Researcher: The target is the phosphonate C-P lyase system protein PhnH from Hyphomicrobiales.

Target sequence: MTADLVPPAFRDPVHDSQSAFRRLLRALSRPGTPVSLPGPAQPPAPMGGPLAAIALTLADTDCPIWLDGALSTEPVRRYLHFHTNAPQVADTKAAAIALIGDAGRLAPIGGFHPGEAAYPDRSTTLVLQVPALTGGPTVRLCGPGIETTASFAPRGLPDWFWAAWRENAARYPLGVDIFLTDDRDVVGLPRSTKVEAP

Starting nanobody, numbered sequentially along the chain: QVQLQESGGGLVQPGGSLRLSCAASGDTLLISPMGWYRQSPGKQRELVATIGSDGSTKHVYSVKGRFTISRENAKNAWYLQMNSLKPEDTGVYYCHAFLFLMRSSWGQGTQVTVSS

The predicted pose of the binder on its target:
């Protein structure tokens, strides 16, 4: 296996990681509002650019990652190992970051680590790649960073997703935070964001 | 970078009151939730109370009815009003801000001592 078989990460790793990090914070501070997130040029399929950008920005030797079935392939595992050296774990409870390439087959949110009372920041961050951040069923969001309500209509989530999110938000200050990505943008769902009942 | 500064600790007799203050500097949009924790001698740090950016509060059972967390968004500050203090409330009290992305910020702590 030669270095030519591992696609490159960020073009300018220090600068691009800092820019990506700021964009991720912006997405969390304005939940439901898409933020552009440029990624590496050709991440291994089925990683989209924004999902790859998040992994390259957040993952390192101290950050265990969990991959769903769609992403747990030899090319993706090799890519993440080469560029991040993050441990790859089989147990969702052990993950600091969970990368989900097929949001339609998302494992139950409650199976990830919700943090601890003394250390709520030790929760899993989920990154859900969806076909589109618009054009699906509409929900209304409220909470910090949202003036009144915000409409959000992603495609490709399982039918149970928003019910599970209400359960996650009810665990506040525990719970998981989620980024949703498509091929260009990211939307943040911090655990403090509430979704209105249908 | 977010920095947190506690104040208001001290020595008080049982049944007395203290008001702890925490002042935050930095980007307050990233501070949610906020809280107070305490560490008694020889024990692990434990949660006392939390307050969300929407003002919702949660207090642990051992302090419910005696302690009240509050926040003052205009001053980037939150408070812990402690009434009916008991010797078991003795410890170092820390304020905490959750910053997301596997990060949080802690103050340096303020000593509360309840003894006769």

Modeller: None of these binders has been made or tested; structures and binding effects alike are predictions.

Researcher: The first round changes leucine 29 to aspartate, proline 33 to serine and phenylalanine 100 to tyrosine. Does that favour binding?

Modeller: It disfavours predicted binding, so the starting design remains the template, our best so far. Its CDR1 Pro33 rests on target Tyr172 and Pro173, its CDR3 Phe100 meets target Leu28, Asp177 and Pro190, and its Leu29 has no consistent partner. The variant has no reliable pose to explain the loss.

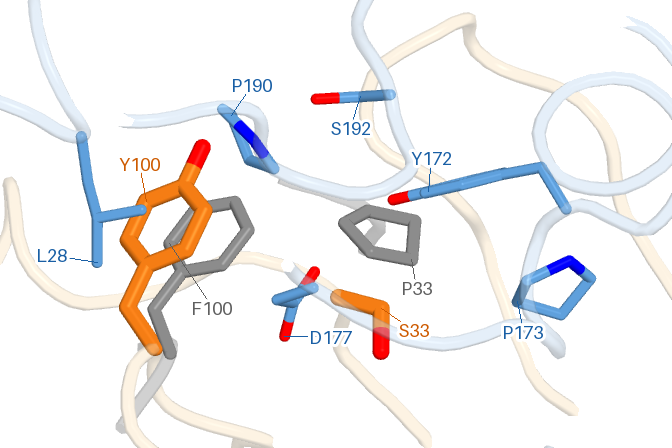
Phenylalanine 100 to tyrosine and proline 33 to serine near target Leu28, Tyr172 and Pro173, with old side chains gray, new ones orange and target residues blue. The close-ups each come from a single predicted structure, whose polar contacts are dashed; the description keeps to bonds found in a majority of the models.

Researcher: Is binding enhanced by leucine 29 to aspartate and proline 33 to serine with glycine 52 to leucine?

Modeller: Yes, predicted binding is enhanced, and this becomes the template. In CDR2, Gly52 only grazes target Tyr172, whereas leucine packs against it and Pro144, plausibly filling a gap. Binder Ser33 hydrogen-bonds to Tyr172, while Asp29 has no steady partner. The pose also shifts, and framework Arg45 gains a hydrogen bond to the backbone of target Ala118, so credit is hard to divide.

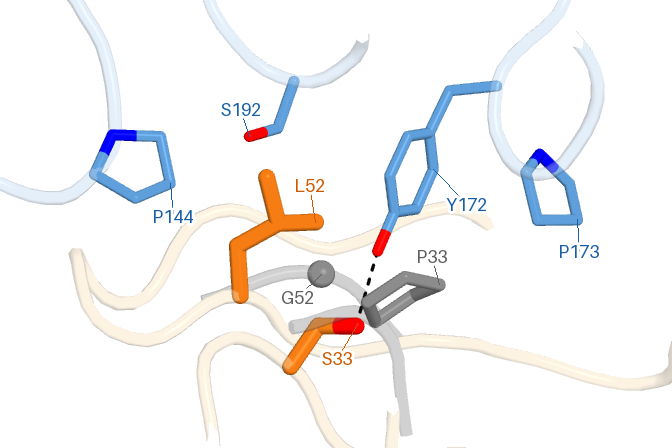
Proline 33 to serine and glycine 52 to leucine near target Pro144 and Tyr172.

Researcher: Which binds more tightly, the template or a variant with leucine 52 to methionine and serine 56 to lysine?

Modeller: The template, by prediction. Binder Met52 keeps target Pro144 and Tyr172 and adds Ser192, while Lys56 loses serine's faint contact with target Lys194. Methionine's flexibility or repulsion between the lysines could be responsible, but the contacts don't settle it.

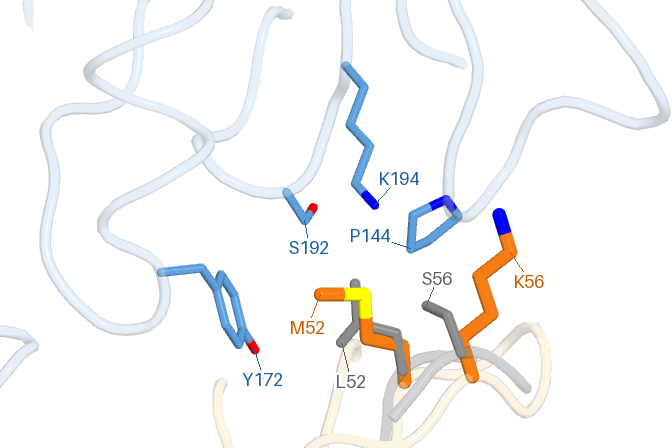
Leucine 52 to methionine and serine 56 to lysine near target Pro144, Tyr172 and Lys194.

Researcher: What do leucine 52 to asparagine and phenylalanine 100 to isoleucine do to the interaction?

Modeller: They loosen it greatly in the model, leaving no dependable pose. A polar amide may suit the rings of target Pro144 and Tyr172 less well than leucine does. Isoleucine also removes the binder's flat ring beside target Ser29. Either could matter.

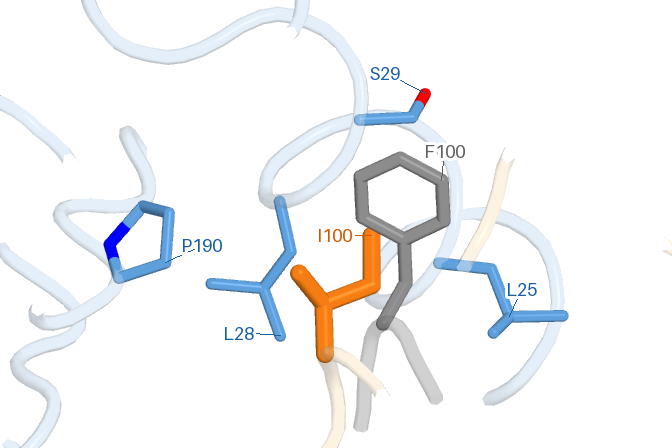
Phenylalanine 100 to isoleucine near target Leu25, Leu28 and Ser29.

Researcher: Do leucine 101 to phenylalanine and serine 104 to asparagine push affinity up or down?

Modeller: Neither way, the predictions suggest, so the template stays. Binder Leu101 sits against the hydrophobic helix residues Phe21, Leu25 and Leu28 of the target; phenylalanine also reaches Leu24, Leu58 and Phe179. Binder Asn104 keeps the backbone hydrogen bond to target Asp121 but loses serine's side-chain one, and some packing on target Ala118 and Tyr172 disappears. Gains and losses may cancel.

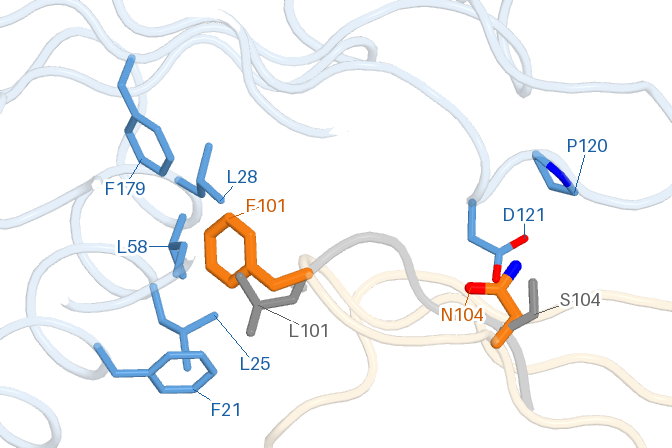
Leucine 101 to phenylalanine and serine 104 to asparagine near target Phe21, Leu28 and Asp121, with the old binder laid onto the new pose.

Researcher: I need something at least as good as the template. Do aspartate 54 to tyrosine, phenylalanine 100 to tyrosine and methionine 102 to tyrosine clear that bar?

Modeller: No, predicted binding falls far short. In the template, Asp54 lies against target Gly143 and Pro144, Phe100 against Ser29, and Met102 against Asp177. Larger side chains might crowd these sites, but without a credible pose I can't single out one tyrosine.

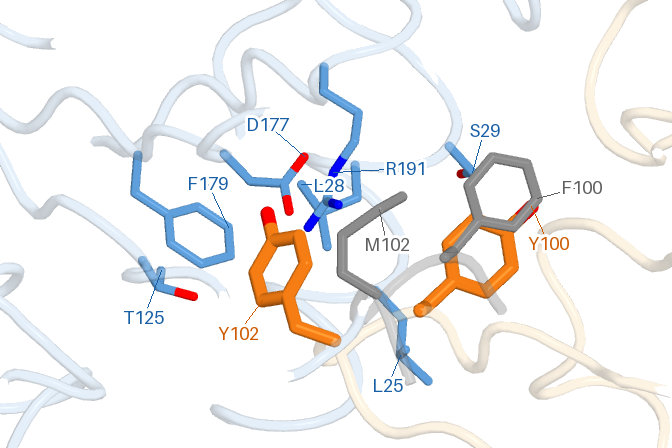
Methionine 102 to tyrosine and phenylalanine 100 to tyrosine near target Leu28, Ser29 and Asp177.

Researcher: Do leucine 101 to tryptophan and serine 104 to threonine favour or disfavour binding?

Modeller: They strongly disfavour it in the prediction, and no pose is convincing. Tryptophan may be too large for the patch around target Phe21, Leu25 and Leu28, even though phenylalanine fits. Threonine keeps a hydroxyl, but its branching could disturb the binder's hydrogen bonds to target Asp121.

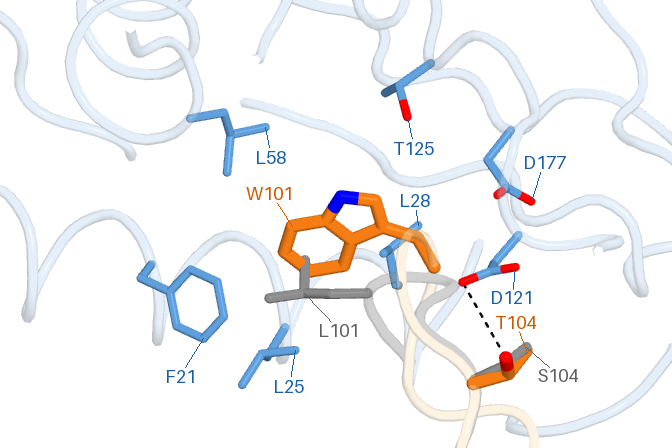
Leucine 101 to tryptophan and serine 104 to threonine near target Phe21, Leu25, Leu28 and Asp121.

Researcher: Is binding enhanced by aspartate 54 to glutamate with phenylalanine 98 to histidine?

Modeller: No, predicted binding is greatly diminished, with the pose uncertain. Binder Phe98, in CDR3, spans target Pro120, Asp121, Tyr172 and Arg191, and a smaller, more polar ring may cover them poorly. Glutamate keeps the charge but lengthens the side chain beside target Gly143 and Pro144, which could also contribute.

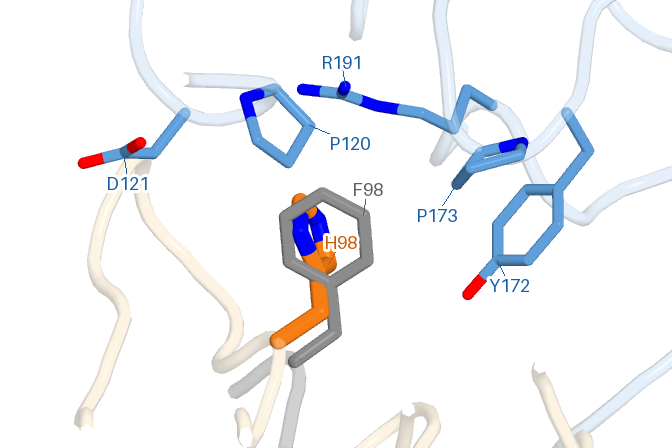
Phenylalanine 98 to histidine near target Pro120, Asp121, Tyr172 and Arg191.

Researcher: Compare the template with leucine 101 to tyrosine plus serine 104 to valine. Which binds more tightly?

Modeller: The template is predicted to, by a wide margin; the variant finds no trustworthy pose. Tyrosine would bring a hydroxyl into the target's oily Phe21, Leu25 and Leu28 patch, where it may lack a partner. Valine adds branching and cannot make serine's side-chain hydrogen bond to target Asp121.

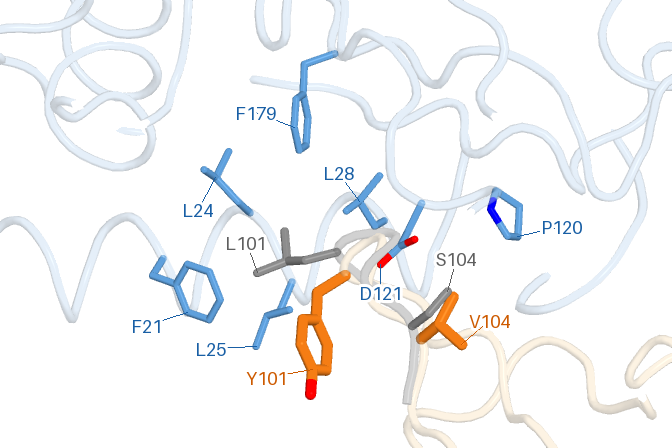
Leucine 101 to tyrosine and serine 104 to valine near target Phe21, Leu25, Leu28 and Asp121.

Researcher: What do phenylalanine 100 to tyrosine and arginine 103 to proline do to the interaction?

Modeller: They tighten the modelled interaction greatly, giving a new template. Binder Tyr100 keeps target Ser29 and adds Leu25 and Leu28, while its neighbour Leu101 gains target Leu24. A few contacts elsewhere lapse. Binder Pro103, like arginine, only brushes target Asp121, so it may act by stiffening CDR3. Tyr100 also appears in two losing variants, so its value may depend on the accompanying substitutions.

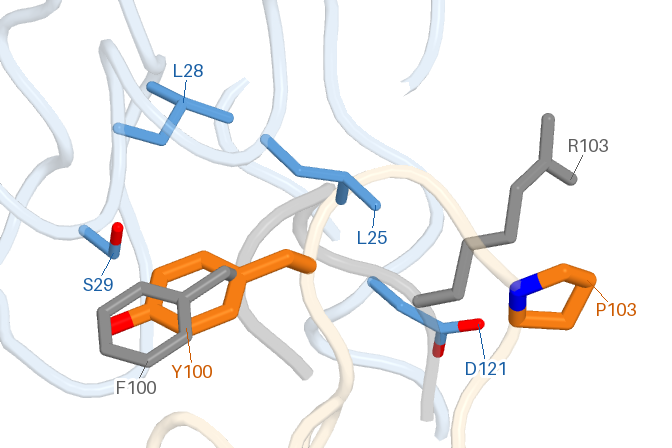
Phenylalanine 100 to tyrosine and arginine 103 to proline near target Leu25, Leu28, Ser29 and Asp121.

Researcher: Do aspartate 29 to glutamate and proline 103 to serine move affinity up or down?

Modeller: Sharply down, as computed, and the contacts don't explain it. Binder position 29 still has no steady partner, position 103 still skims target Asp121, and Leu101 even gains target Leu58. The result fits the idea that proline holds the loop in shape, though glutamate can't be excluded.

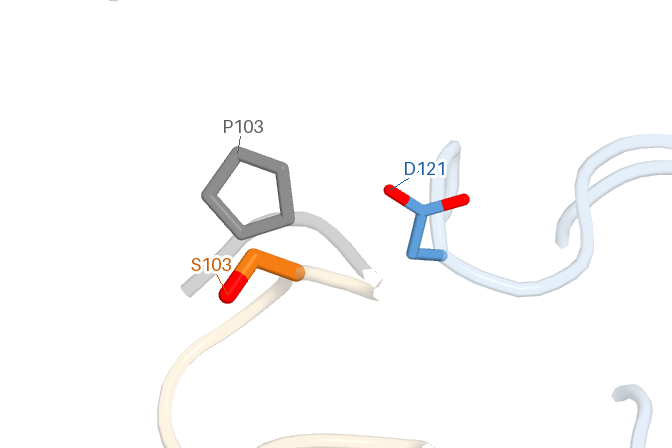
Proline 103 to serine beside target Asp121.

Researcher: Does serine 53 to tryptophan with serine 104 to lysine at least match the template?

Modeller: No, it is expected to fall far short, and has no reliable pose. Binder Ser53 only just reaches target Pro144, and that loop may leave little room for tryptophan. Lysine might seem a natural partner for target Asp121, but its length could upset the close backbone hydrogen bond made by binder Ser104.

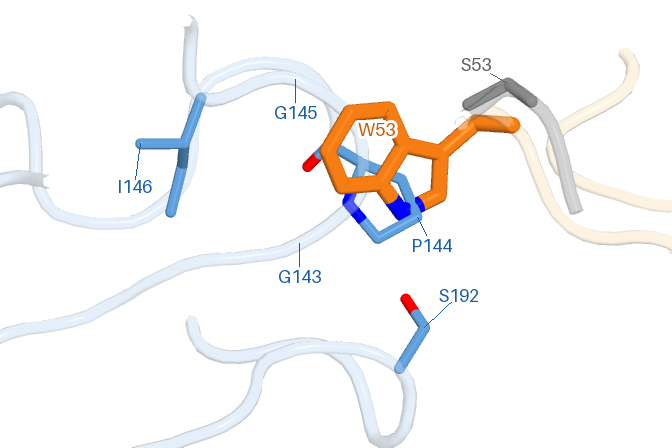
Serine 53 to tryptophan near target Gly143, Pro144 and Gly145, with the variant laid onto the earlier design's pose.

Researcher: Do leucine 52 to tyrosine and serine 104 to tyrosine favour binding?

Modeller: They heavily disfavour predicted binding, and the pose is unresolved. Binder Leu52 nestles among target Pro144, Tyr172 and Ser192, while Ser104 lies against Asp121. A large ring could overfill either site.

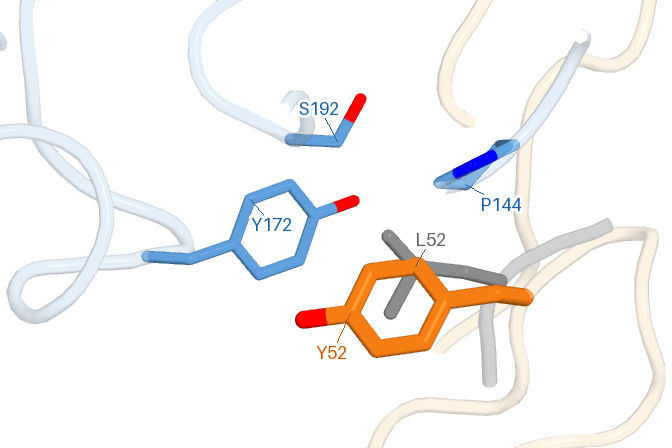
Leucine 52 to tyrosine near target Pro144, Tyr172 and Ser192.

Researcher: Is binding enhanced by serine 33 to leucine, phenylalanine 98 to valine and proline 103 to lysine?

Modeller: No, it is much diminished in the model. Binder Leu33 trades the hydrogen bond to target Tyr172 for packing on Tyr172 and Pro173. Val98 scarcely reaches target Pro120 and loses Asp121 and Arg191. Lys103 only grazes Asp121 and gives up proline's rigidity. Contacts elsewhere rearrange, and the new ones apparently don't compensate.

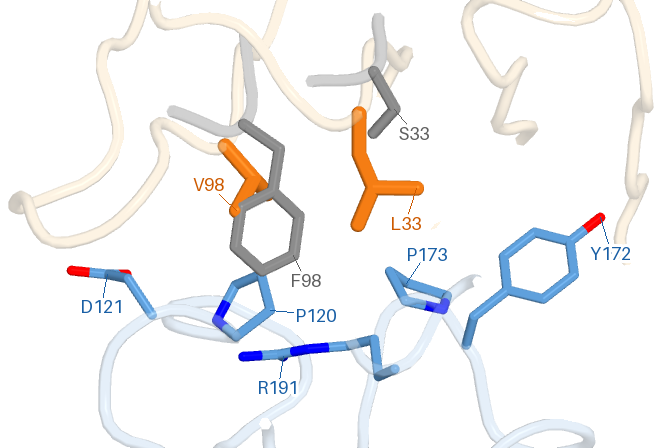
Phenylalanine 98 to valine and serine 33 to leucine near target Pro120, Tyr172 and Arg191.

Researcher: Which binds more tightly, the template or phenylalanine 98 to leucine with leucine 101 to phenylalanine?

Modeller: The predictions favour the template. Binder Leu98 keeps target Pro120 and Asp121 but loses Arg191. Phe101 adds target Leu58, while Tyr100 slips off target Ser29. Since Phe101 appears earlier in a neutral pair, I suspect the missing ring at 98, which can lie flat against an arginine.

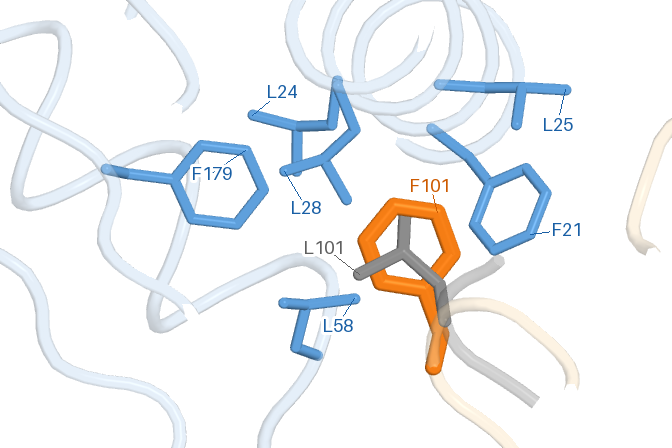
Leucine 101 to phenylalanine among target Phe21, Leu24, Leu25, Leu28, Leu58 and Phe179.

Researcher: What do serine 53 to asparagine and methionine 102 to arginine do to the interaction?

Modeller: They are predicted to tighten it, and this becomes the template. Binder Arg102 packs against target Phe21, which methionine hardly reaches, possibly setting its positive charge against the ring. Asn53, like serine, only brushes target Pro144. Elsewhere, binder Leu30 gains target Phe21, Phe98 gains Pro173, and Leu101 gains Leu58. The contacts point toward arginine, but neither substitution is tried alone.

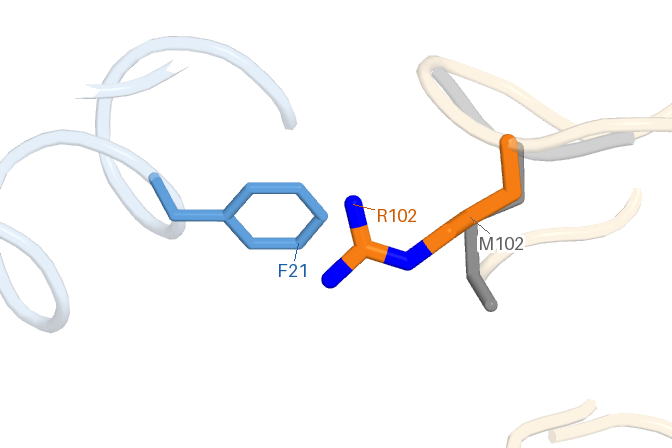
Methionine 102 to arginine beside target Phe21.

Researcher: Do phenylalanine 98 to asparagine and tyrosine 100 to methionine push affinity up or down?

Modeller: Far down, by prediction. Binder Asn98 gives up packing on target Pro120, Asp121, Pro173 and Arg191, and merely grazes Tyr172. Met100 keeps target Leu25 and Leu28 but loses Ser29. Binder Leu30 and Tyr37 also lose contacts, suggesting that the two rings help seat the wider interface.

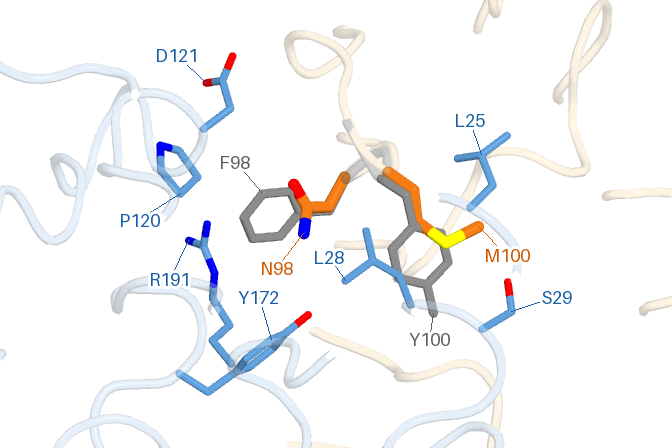
Tyrosine 100 to methionine and phenylalanine 98 to asparagine near target Leu25, Leu28, Pro120 and Arg191.

Researcher: Which design is best overall?

Modeller: The round sixteen design, which has a confidently modelled interface and is predicted to bind far better than the start. It carries forward Asp29, Ser33, Leu52, Asn53, Tyr100, Arg102 and Pro103.

Final sequence: QVQLQESGGGLVQPGGSLRLSCAASGDTDLISSMGWYRQSPGKQRELVATILNDGSTKHVYSVKGRFTISRENAKNAWYLQMNSLKPEDTGVYYCHAFLYLRPSSWGQGTQVTVSS

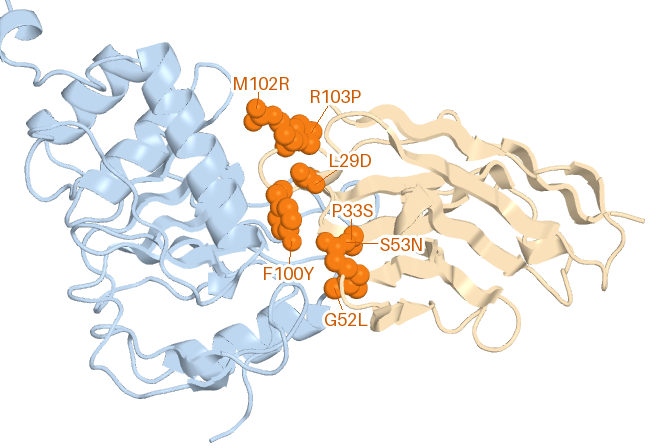
The whole final complex, with the target pale blue, the binder pale orange and side chains that differ from the start as orange spheres.

Researcher: What does this target want from a binder?

Modeller: The predictions favour hydrophobic cover for the target's helical patch at Phe21, Leu24, Leu25 and Leu28. Leucine at binder position 101 supplies it, flanked by Tyr100 and Arg102, with help from Leu30. Proline is favoured at 103, perhaps for loop shape.

On the target's loops, they favour phenylalanine at binder position 98 across Pro120, Asp121 and Arg191, and a small polar residue at 104 whose backbone bonds to Asp121. Around target Pro144 and Tyr172, they favour leucine at 52 and a hydrogen-bonding serine at 33.

They argue against giving up the rings at 98 and 100, against tryptophan or tyrosine at 101, and against branched or bulky residues at 104. Every round combines substitutions, so these preferences are inferences, and extra contacts alone do not ensure better predicted binding.